# Side-chain swaps in a minibinder for a Streptomyces ATP-binding protein

The target is an ATP-binding domain-containing protein from Streptomyces, possibly a single domain of it.

Target sequence: GRRFELTVNYRNPAEIAELAAKVLALAMPGSQSPSAVRSTGVEPRFAVVEDSLAETVRAEAARLLGLVDGTVGVVVAMNRREEARRWLEGLGDRVVALGSLEAKGLEYDATVVVSPAEIADESPAGLRVLYVALTRATQQLTVVSCERDEPDASGVPDLLRD

Starting binder sequence: QNYTKEELIAMAFDVAYDIGIFGIESLDEADRKIMKAFYNAFSKEESIEIIRERGKNPKYSDEDTEIYIEIFEVLRQ

Here is the predicted structure of the unmutated complex.
């Protein structure tokens, strides 16, 4: 079939693009990921839920609100949209909860992507949806892992490891 | 929905980027609405001009500019 091979990622800094490329390799084996044209010097952050998903996501969103001037998107599996809205109550107008399918066509200064495994498992196209979710942030990305994500000692979920 | 021309251009390139990664089979209903709005606002000739003008900025690769022209033509169908 027809295959396009773009070479440059104009949206994301290298730190985010390199992480998202790992998901692209799973979604499209044998493809080459586009290369970023810039770097921020800020690596993606990996947080692991210990007690409360709600408290973890809220804390990570609040952290990003203190680090960027613009908007923060919190991307969750579609069935968690209402929960996520409640988690973010009181954090002000710069933060928004989004379902995984609602993130397409939008960009944010920073994002929290909640449970890559939940997003990837939603549908046969879930790895593509996850790639889209990971590539909405122009400056900073936090990934929150639940147990289902099988994070390693550094907090990196299984889907995002080499 | 009434988007500015600048907004439509940005949205159309975002659709084209995803198609450039995942192929035409990844096109969904939201993408189709965006491209319909884009092609209601811009002719085929105007869309090619937009893509080539963007590609004159040296931060964009010439190879990708040609690929975008191909993608936008496929999306016009």
């Amino acid at each position: 079939g027809r295959r396009f091979e773009l070479t440059v990622n104009y949206r994301n800094p290298a730190e985010i693009a390199e992480l998202a490329a790992k998901v692209l390799a799973l979604a499209m084996p044998g493809s080459q990921s586009p290369s970023a044209v810039r770097s921020t010097g800020v690596e993606p952050r990996f947080a692991v839920v210990e007690d409360s998903l709600a408290e973890t996501v809220r804390a990570e969103a609040a952290r990003l609100l203190g680090l960027v001037d613009g908007t923060v998107g919190v991307v969750v599996a579609m069935n968690r949209r209402e929960e996520a809205r409640r988690w973010l109550e009181g954090l002000g107008d710069r933060v928004v909860a989004l379902g995984s399918l609602e993130a397409k066509g939008l960009e944010y200064d920073a994002t929290v992507v909640v449970s890559p495994a939940e997003i990837a498992d939603e549908s046969p196209a879930g790895l593509r949806v996850l790639y889209v979710a990971l590539t909405r942030a122009t400056q900073q990305l936090t990934v929150v892992s639940c147990e289902r994500d099988e994070p390693d000692a550094s907090g990196v979920p299984d889907l995002l490891r080499d | 929905q009434n988007y500015t021309k600048e907004e439509l251009i940005a949205m159309a390139f975002d659709v084209a980027y995803d198609i450039g990664i995942f192929g035409i089979e990844s096109l969904d209903e939201a993408d189709r609405k965006i491209m319909k709005a884009f092609y209601n606002a811009f002719s085929k000739e105007e869309s090619i001009e937009i893509i080539r003008e963007r590609g004159k900025n040296p931060k964009y690769s010439d190879e990708d500019t040609e690929i975008y022209i191909e993608i936008f033509e496929v999306l016009r169908q």

All structures and binding outcomes here are computational estimates, and none has been measured.

## 1. I67L + E70H

Q: The starting binder is the first reference, the design to beat. Its I67 packs against target F4 and L6, while its E70 touches F4 and forms a salt bridge with target R2. How does I67L + E70H fare?

A: The variant is disfavored by the calculation and cannot be placed reliably on the target. Losing the salt bridge is a plausible cause, though the two swaps are not tested separately.

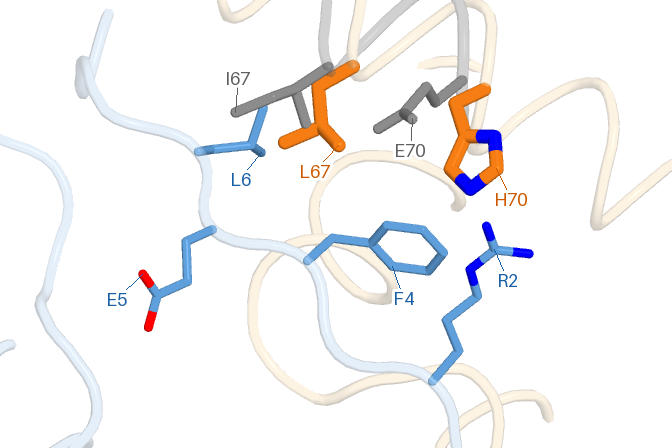
I67L + E70H near target R2, F4 and L6, with old side chains gray, new ones orange and target residues blue. Each close-up shows one of several predicted models, with close polar atoms joined by dashes; only those that persist from model to model count as bonds in the text.

## 2. Y68D + E70K

Q: Binder Y68 rests on target L6, and binder E70 pairs with target R2. What follows from Y68D + E70K?

A: The pair is predicted to be damaging, and no dependable bound arrangement emerges. Aspartate is probably a poor neighbor for leucine, and lysine may repel the arginine that glutamate attracts.

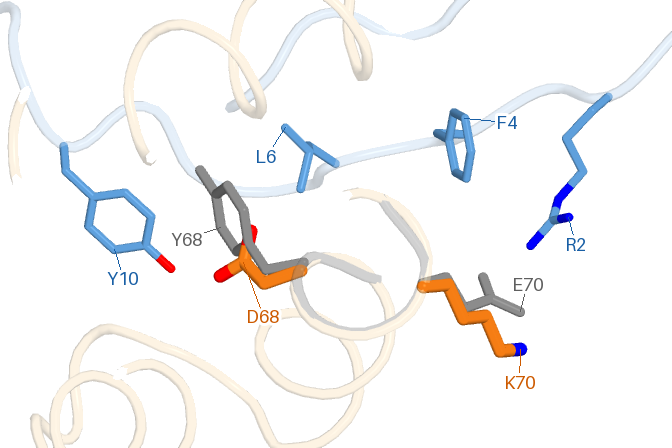
Y68D + E70K, overlaid on the reference pose, with target R2, F4, L6 and Y10.

## 3. D64V + E70L

Q: Binder D64 touches target L6 and T7, hydrogen bonding to the T7 side chain and the backbone of T7 and V8. Binder E70 meets target R2 and F4. What does D64V + E70L do?

A: The calculation strongly disfavors it, leaving the binder's placement uncertain. Neither hydrophobic side chain can form hydrogen bonds or salt bridges, so the variant likely loses polar anchors at both positions.

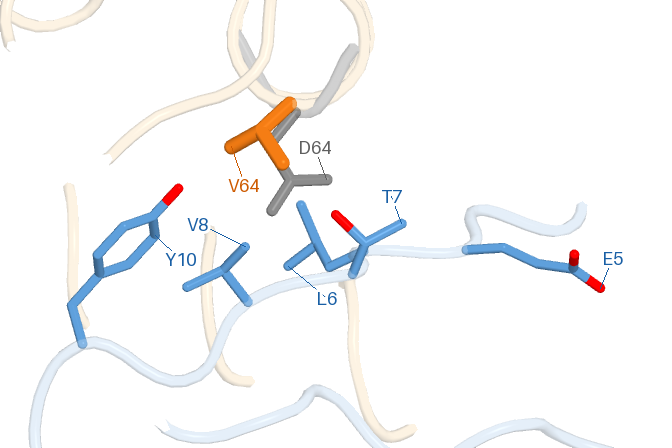
D64V, overlaid on the reference pose, beside target L6, T7 and V8.

## 4. D18E + I21A

Q: In the binder's first helix, D18 touches target K104, and I21 lies against target L24 and P34. How does D18E + I21A compare?

A: It is predicted to be damaging, with no trustworthy model of the complex. Alanine may leave the hydrophobic patch underfilled, or the longer acid may fit poorly.

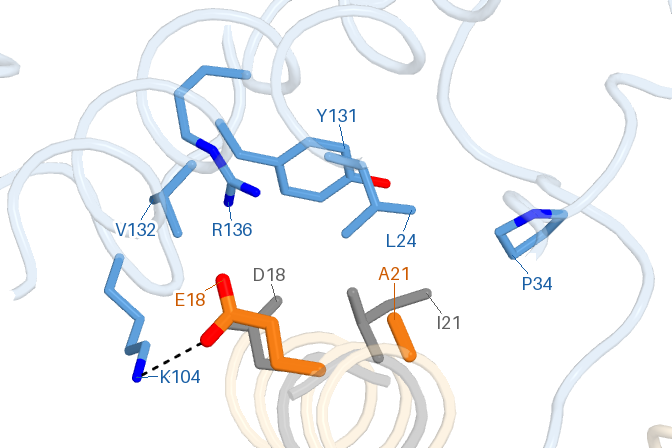
D18E + I21A among target L24, P34, K104, Y131 and R136.

## 5. P58Y

Q: P58, in the binder's third helix, has no consistent contact with the target. What is the effect of P58Y?

A: The swap is predicted to be tolerated, and the reference stays. The tyrosine reaches target Y10, and binder I24 now touches target R2, but these additions bring no clear benefit.

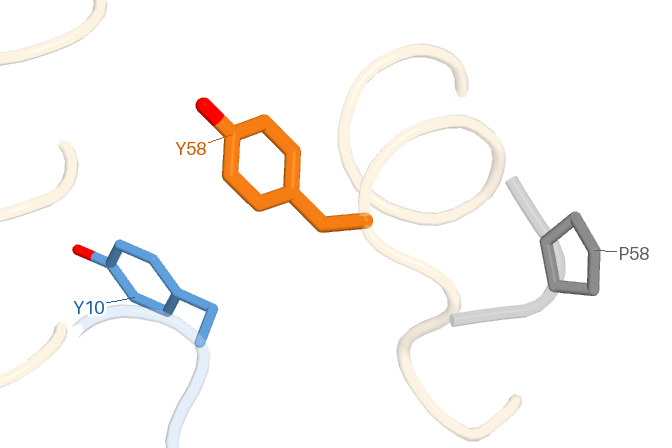
P58Y beside target Y10, with the earlier binder overlaid on the variant's pose.

## 6. D14G + Y60F + I67L

Q: Binder D14 forms salt bridges with target R11 and R136 and a hydrogen bond to the target G105 backbone. Binder Y60 touches target Y10, and binder I67 meets target F4 and L6. What comes of D14G + Y60F + I67L?

A: This combination is disfavored, and its binding geometry is unresolved. Glycine removes a well-connected polar side chain and tends to loosen helices, making D14G a reasonable but unproven suspect.

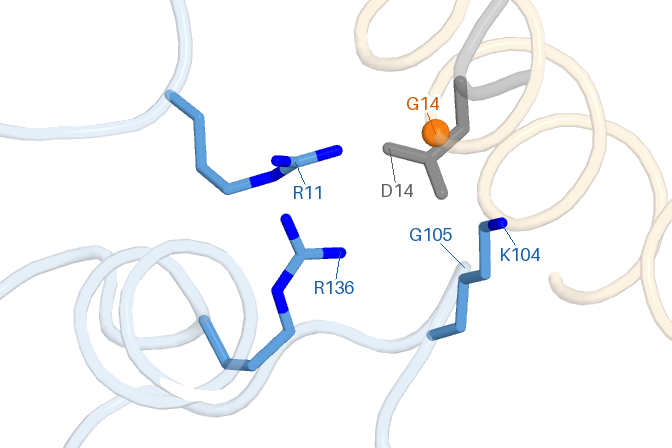
D14G with target R11, K104, G105 and R136.

## 7. D31N + Y60F + I67A

Q: D31, in the binder's second helix, forms a salt bridge with target K104. Binder Y60 and I67 still cover target Y10, F4 and L6. What about D31N + Y60F + I67A?

A: The calculation finds little difference, so the swaps are not kept. Binder N31 stays against K104 without the charge pairing, F60 keeps Y10, and A67 only grazes L6. Binder S26 leaves target R128. Apparently the charge at 31, the hydroxyl at 60 and the bulk at 67 are not essential here.

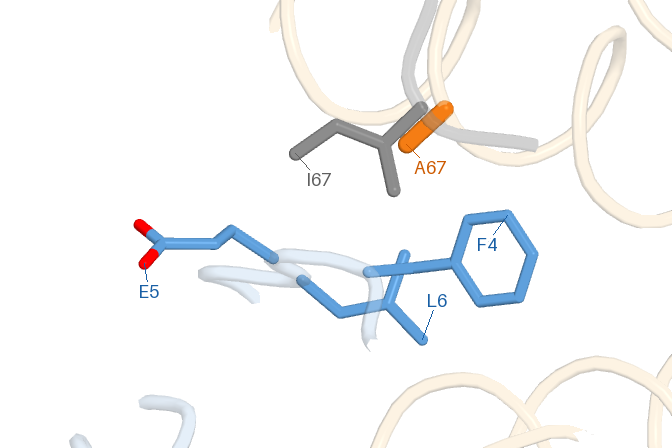
I67A beside target F4, E5 and L6.

## 8. S61P

Q: Binder S61 sits in a loop, where its backbone hydrogen bonds to target Y10. How does S61P fare?

A: S61P is favored by the calculation and becomes the reference. The hydrogen bond gives way to packing against target V8. Proline restricts backbone motion, so it may steady the loop while offering valine a nonpolar surface.

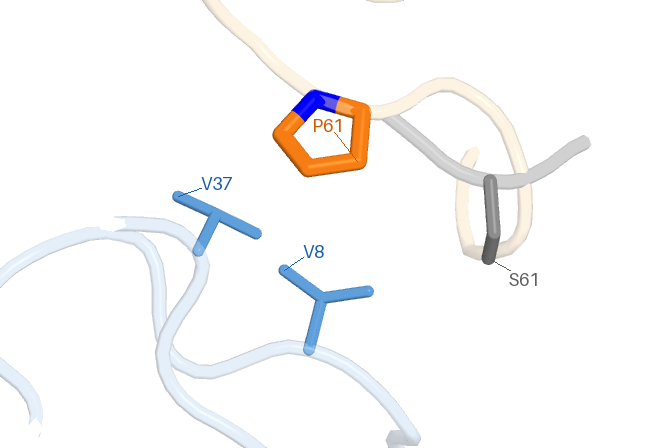
S61P near target V8 and V37, with the earlier binder overlaid on the variant's pose.

## 9. D14N + F22L

Q: Binder D14 now hydrogen bonds to target Y10, pairs with R11 and touches G105. Binder F22 lies against target L24, M28, R128 and Y131. What does D14N + F22L do?

A: The pair is predicted to be advantageous, and both swaps carry forward. Binder N14 hydrogen bonds to Y10, R11 and the G105 backbone, while L22 keeps R128 and Y131. Binder I21 and I71 gain target L6, and binder Y17 trades its hydrogen bond to Y131 for contact with R11. An amide both donates and accepts hydrogen bonds, which may suit this site, although either swap could be responsible.

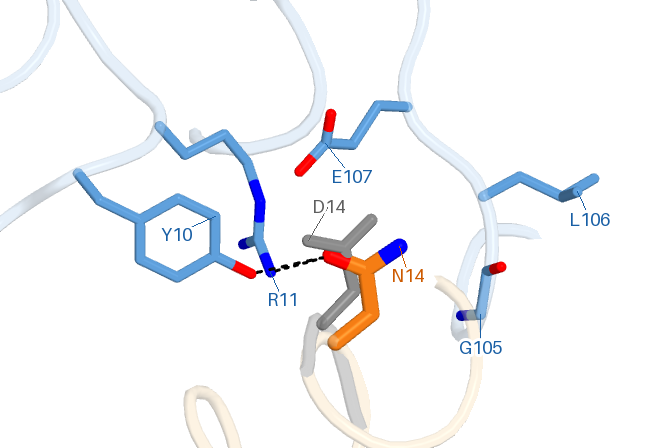
D14N among target Y10, R11, G105 and E107.

## 10. L22A + I71P

Q: Binder L22 contacts target R128 and Y131, and I71, in the binder's fourth helix, contacts target F4 and L6. What happens with L22A + I71P?

A: It is predicted to be severely damaging, and no convincing complex results. Alanine probably gives up packing, while proline, lacking a backbone NH, may disrupt the helix.

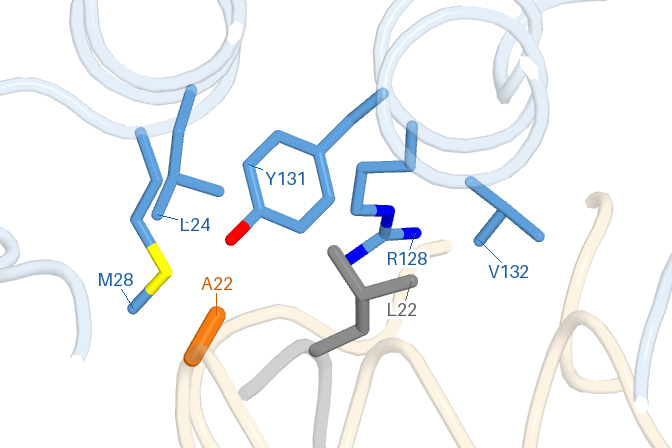
L22A with target L24, M28, R128 and Y131.

## 11. A10N + I21V

Q: Binder A10 has no regular partner on the target, whereas binder I21 touches target L6, L24, P34 and Y131. How does A10N + I21V compare?

A: The calculation favors this variant, making it the reference. Binder N10 brushes target E107, and V21 keeps the isoleucine's partners except L6. Packing against target R11 passes from binder Y17 to N14. Valine seems large enough for the patch, but the contacts do not clearly explain the gain.

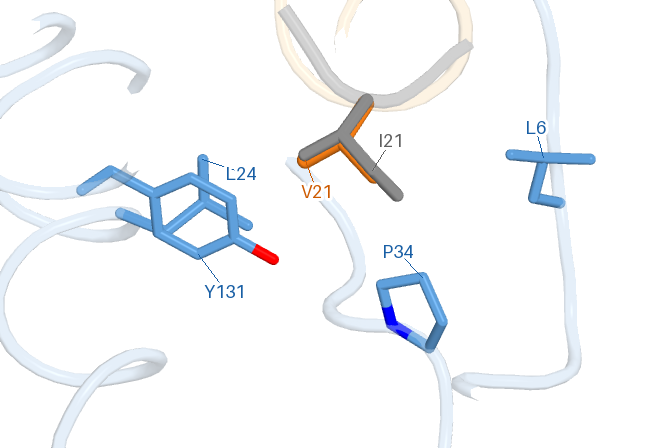
I21V among target L6, L24, P34 and Y131.

## 12. R54F + I67T

Q: R54, in the binder's third helix, just reaches target Y10, and binder I67 rests on target F4 and L6. What follows from R54F + I67T?

A: Together they are predicted to be tolerated, leaving the reference unchanged. Binder F54 settles against Y10, and T67 retains only L6. Binder N10 gains a hydrogen bond to target E107, and binder E63 meets target T7. Gains and losses may cancel.

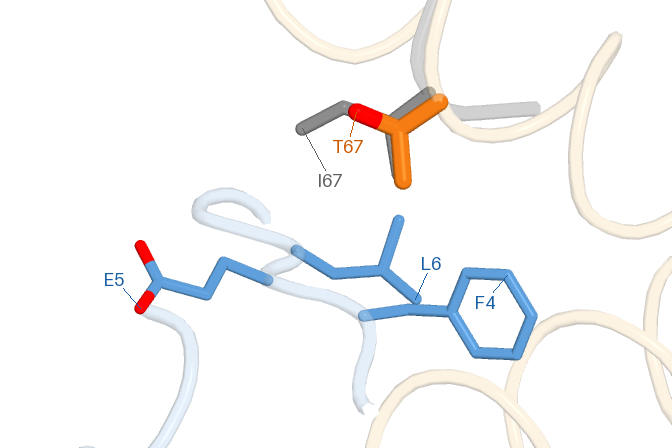
I67T beside target F4, E5 and L6.

## 13. Y39F + R54F

Q: Y39, in the binder's second helix, makes no lasting target contact, and binder R54 skims target Y10. What does Y39F + R54F change?

A: The variant is neither favored nor disfavored, and is set aside. Binder F39 remains off the interface, F54 again meets Y10, and I67 picks up target E5. Aromatic packing from position 54 appears to add little.

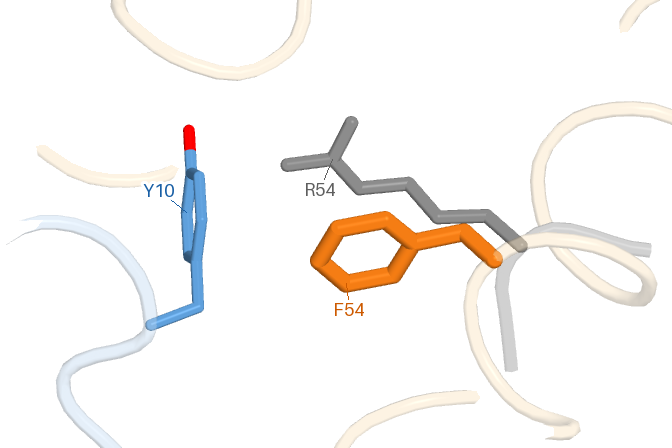
R54F beside target Y10.

## 14. Y60L + I67T + Y68L

Q: Binder Y60 touches target Y10, I67 touches target F4 and L6, and Y68 also touches L6. How does Y60L + I67T + Y68L fare?

A: The set is predicted to be advantageous and enters the reference. Binder L60 spans target V8 and Y10, while T67 and L68 preserve the earlier contacts. Binder F13 and P58 gain Y10, binder Y17 leaves target N9 to hydrogen bond with the V8 backbone, and binder N14 stops packing against target R11. Smaller side chains may let this target loop settle differently, though no single swap can be credited.

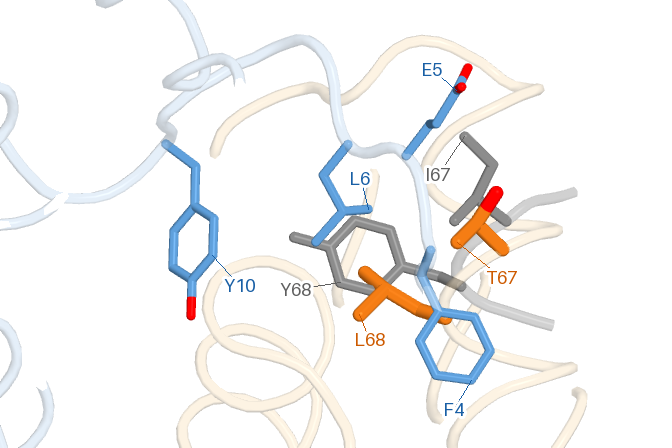
I67T + Y68L with target F4, L6 and Y10.

## 15. I24L

Q: Binder I24, in a loop, makes only glancing contact with target R2. What is the effect of I24L?

A: The swap is predicted to be tolerated but is not adopted. The leucine lies against target F4 instead, apparently an even exchange.

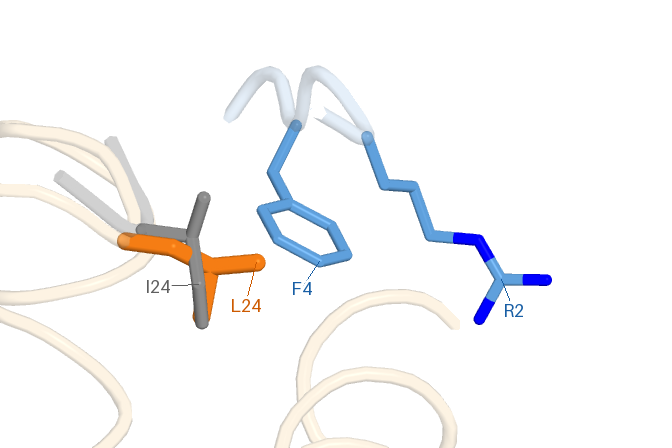
I24L near target R2 and F4.

## 16. M11N + N14E

Q: Binder M11 packs against target L106, and binder N14 hydrogen bonds to target Y10, R11, E107 and the G105 backbone. What comes of M11N + N14E?

A: The calculation disfavors it. Binder N11 loses L106, and E14 forms a salt bridge with R11 but sits close to the negatively charged E107. Binder L22 and D28 also lose their respective links to target M28 and K104. Repulsion and lost packing plausibly outweigh the new charge pair.

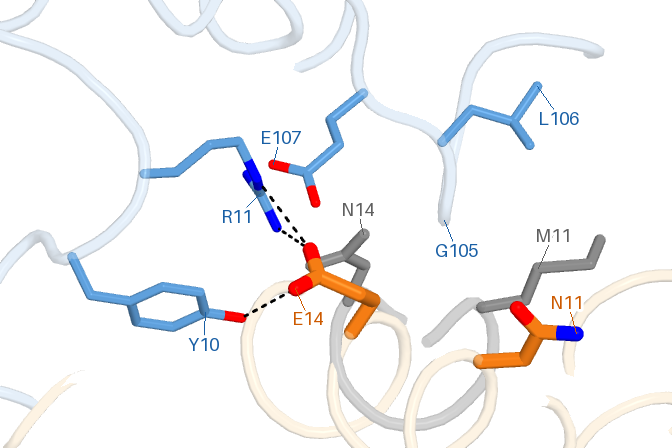
M11N + N14E among target Y10, R11, L106 and E107.

## 17. D18N + I34L

Q: Binder D18 now forms salt bridges with target R11 and R136, while binder I34 lightly contacts target K104 and G105. How does D18N + I34L compare?

A: This variant is strongly disfavored. Binder N18 keeps only a hydrogen bond to R136, and L34 has no stable contact. Binder N14 loses its bond to target E107 and binder L22 leaves target M28, although binder I19 gains target F4. Removing the charge between the arginines is the likeliest cause, but I34L may contribute.

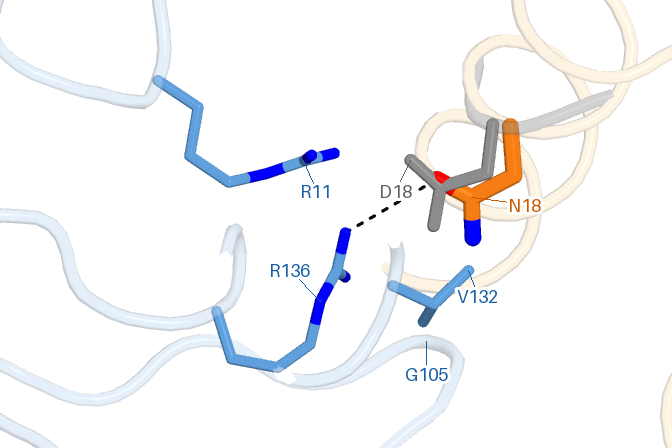
D18N with target R11, G105, V132 and R136.

## 18. P58Y + L68I

Q: Binder P58 now rests against target Y10, and binder L68 against target L6. What does P58Y + L68I do?

A: The pair is favored by the calculation and is kept. Both positions retain their partners, and binder N14 again packs against target R11. A closer fit is possible, but the contacts do not settle the cause. Since P58Y alone is neutral in variant 5, the benefit may depend on L68I or on the intervening swaps.

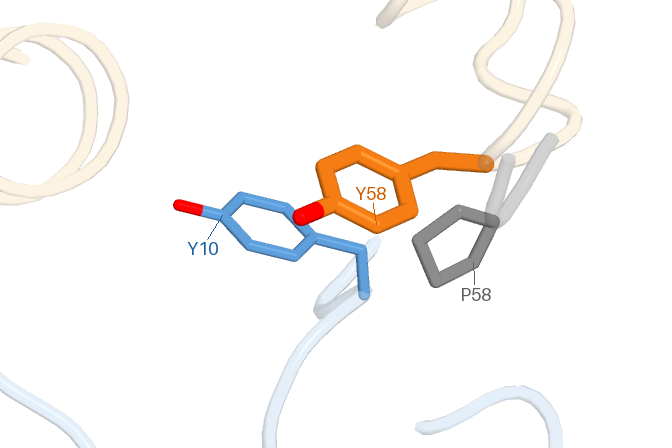
P58Y beside target Y10.

## The resulting design

Variant 18 is the best overall, and the calculation strongly favors it over the start, with a confidently modelled interface. It carries A10N + D14N + I21V + F22L + P58Y + Y60L + S61P + I67T + Y68I.

Final binder sequence: QNYTKEELINMAFNVAYDIGVLGIESLDEADRKIMKAFYNAFSKEESIEIIRERGKNYKLPDEDTETIIEIFEVLRQ

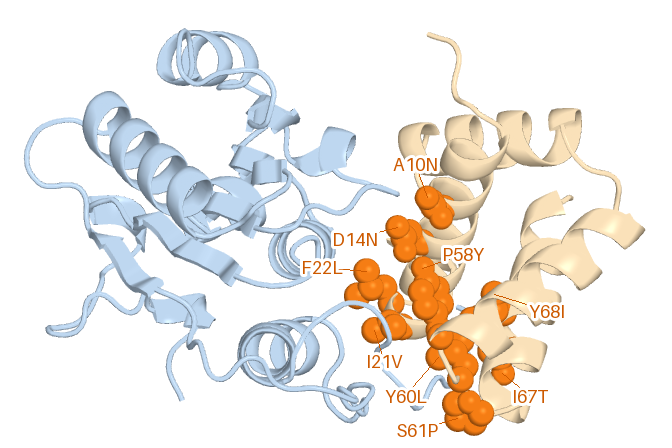
The whole final complex, with the target pale blue, the binder pale orange and side chains that differ from the start as orange spheres.

## What this target wants from a binder

In the binder's first helix, the predictions favor a neutral amide at 14, between target R11 and E107, and an aspartate at 18, between target R11 and R136. The same aspartate-to-asparagine swap appears in a favored variant at 14 and a strongly disfavored one at 18, so every neighboring charge deserves attention. Moderate hydrophobic side chains suit the nearby patches: methionine at 11 for target L106, valine at 21 for target L24 and P34, and leucine at 22 for target R128 and Y131.

Along the target's N-terminal loop, the favored designs cover V8 and Y10 with binder Y17, Y58, L60 and P61, and F4 and L6 with aliphatic residues at binder 68 and 71. Position 67 can be small. They also keep binder D64 for hydrogen bonds to the target backbone, E70 for target R2, and D28 and D31 for target K104.

The predictions argue against removing the acids at binder 18, 64 or 70, placing glycine or glutamate at 14, trimming 21 or 22 to alanine, and putting aspartate at 68 or proline at 71. Each of these cautions is inferred from swaps made in combination.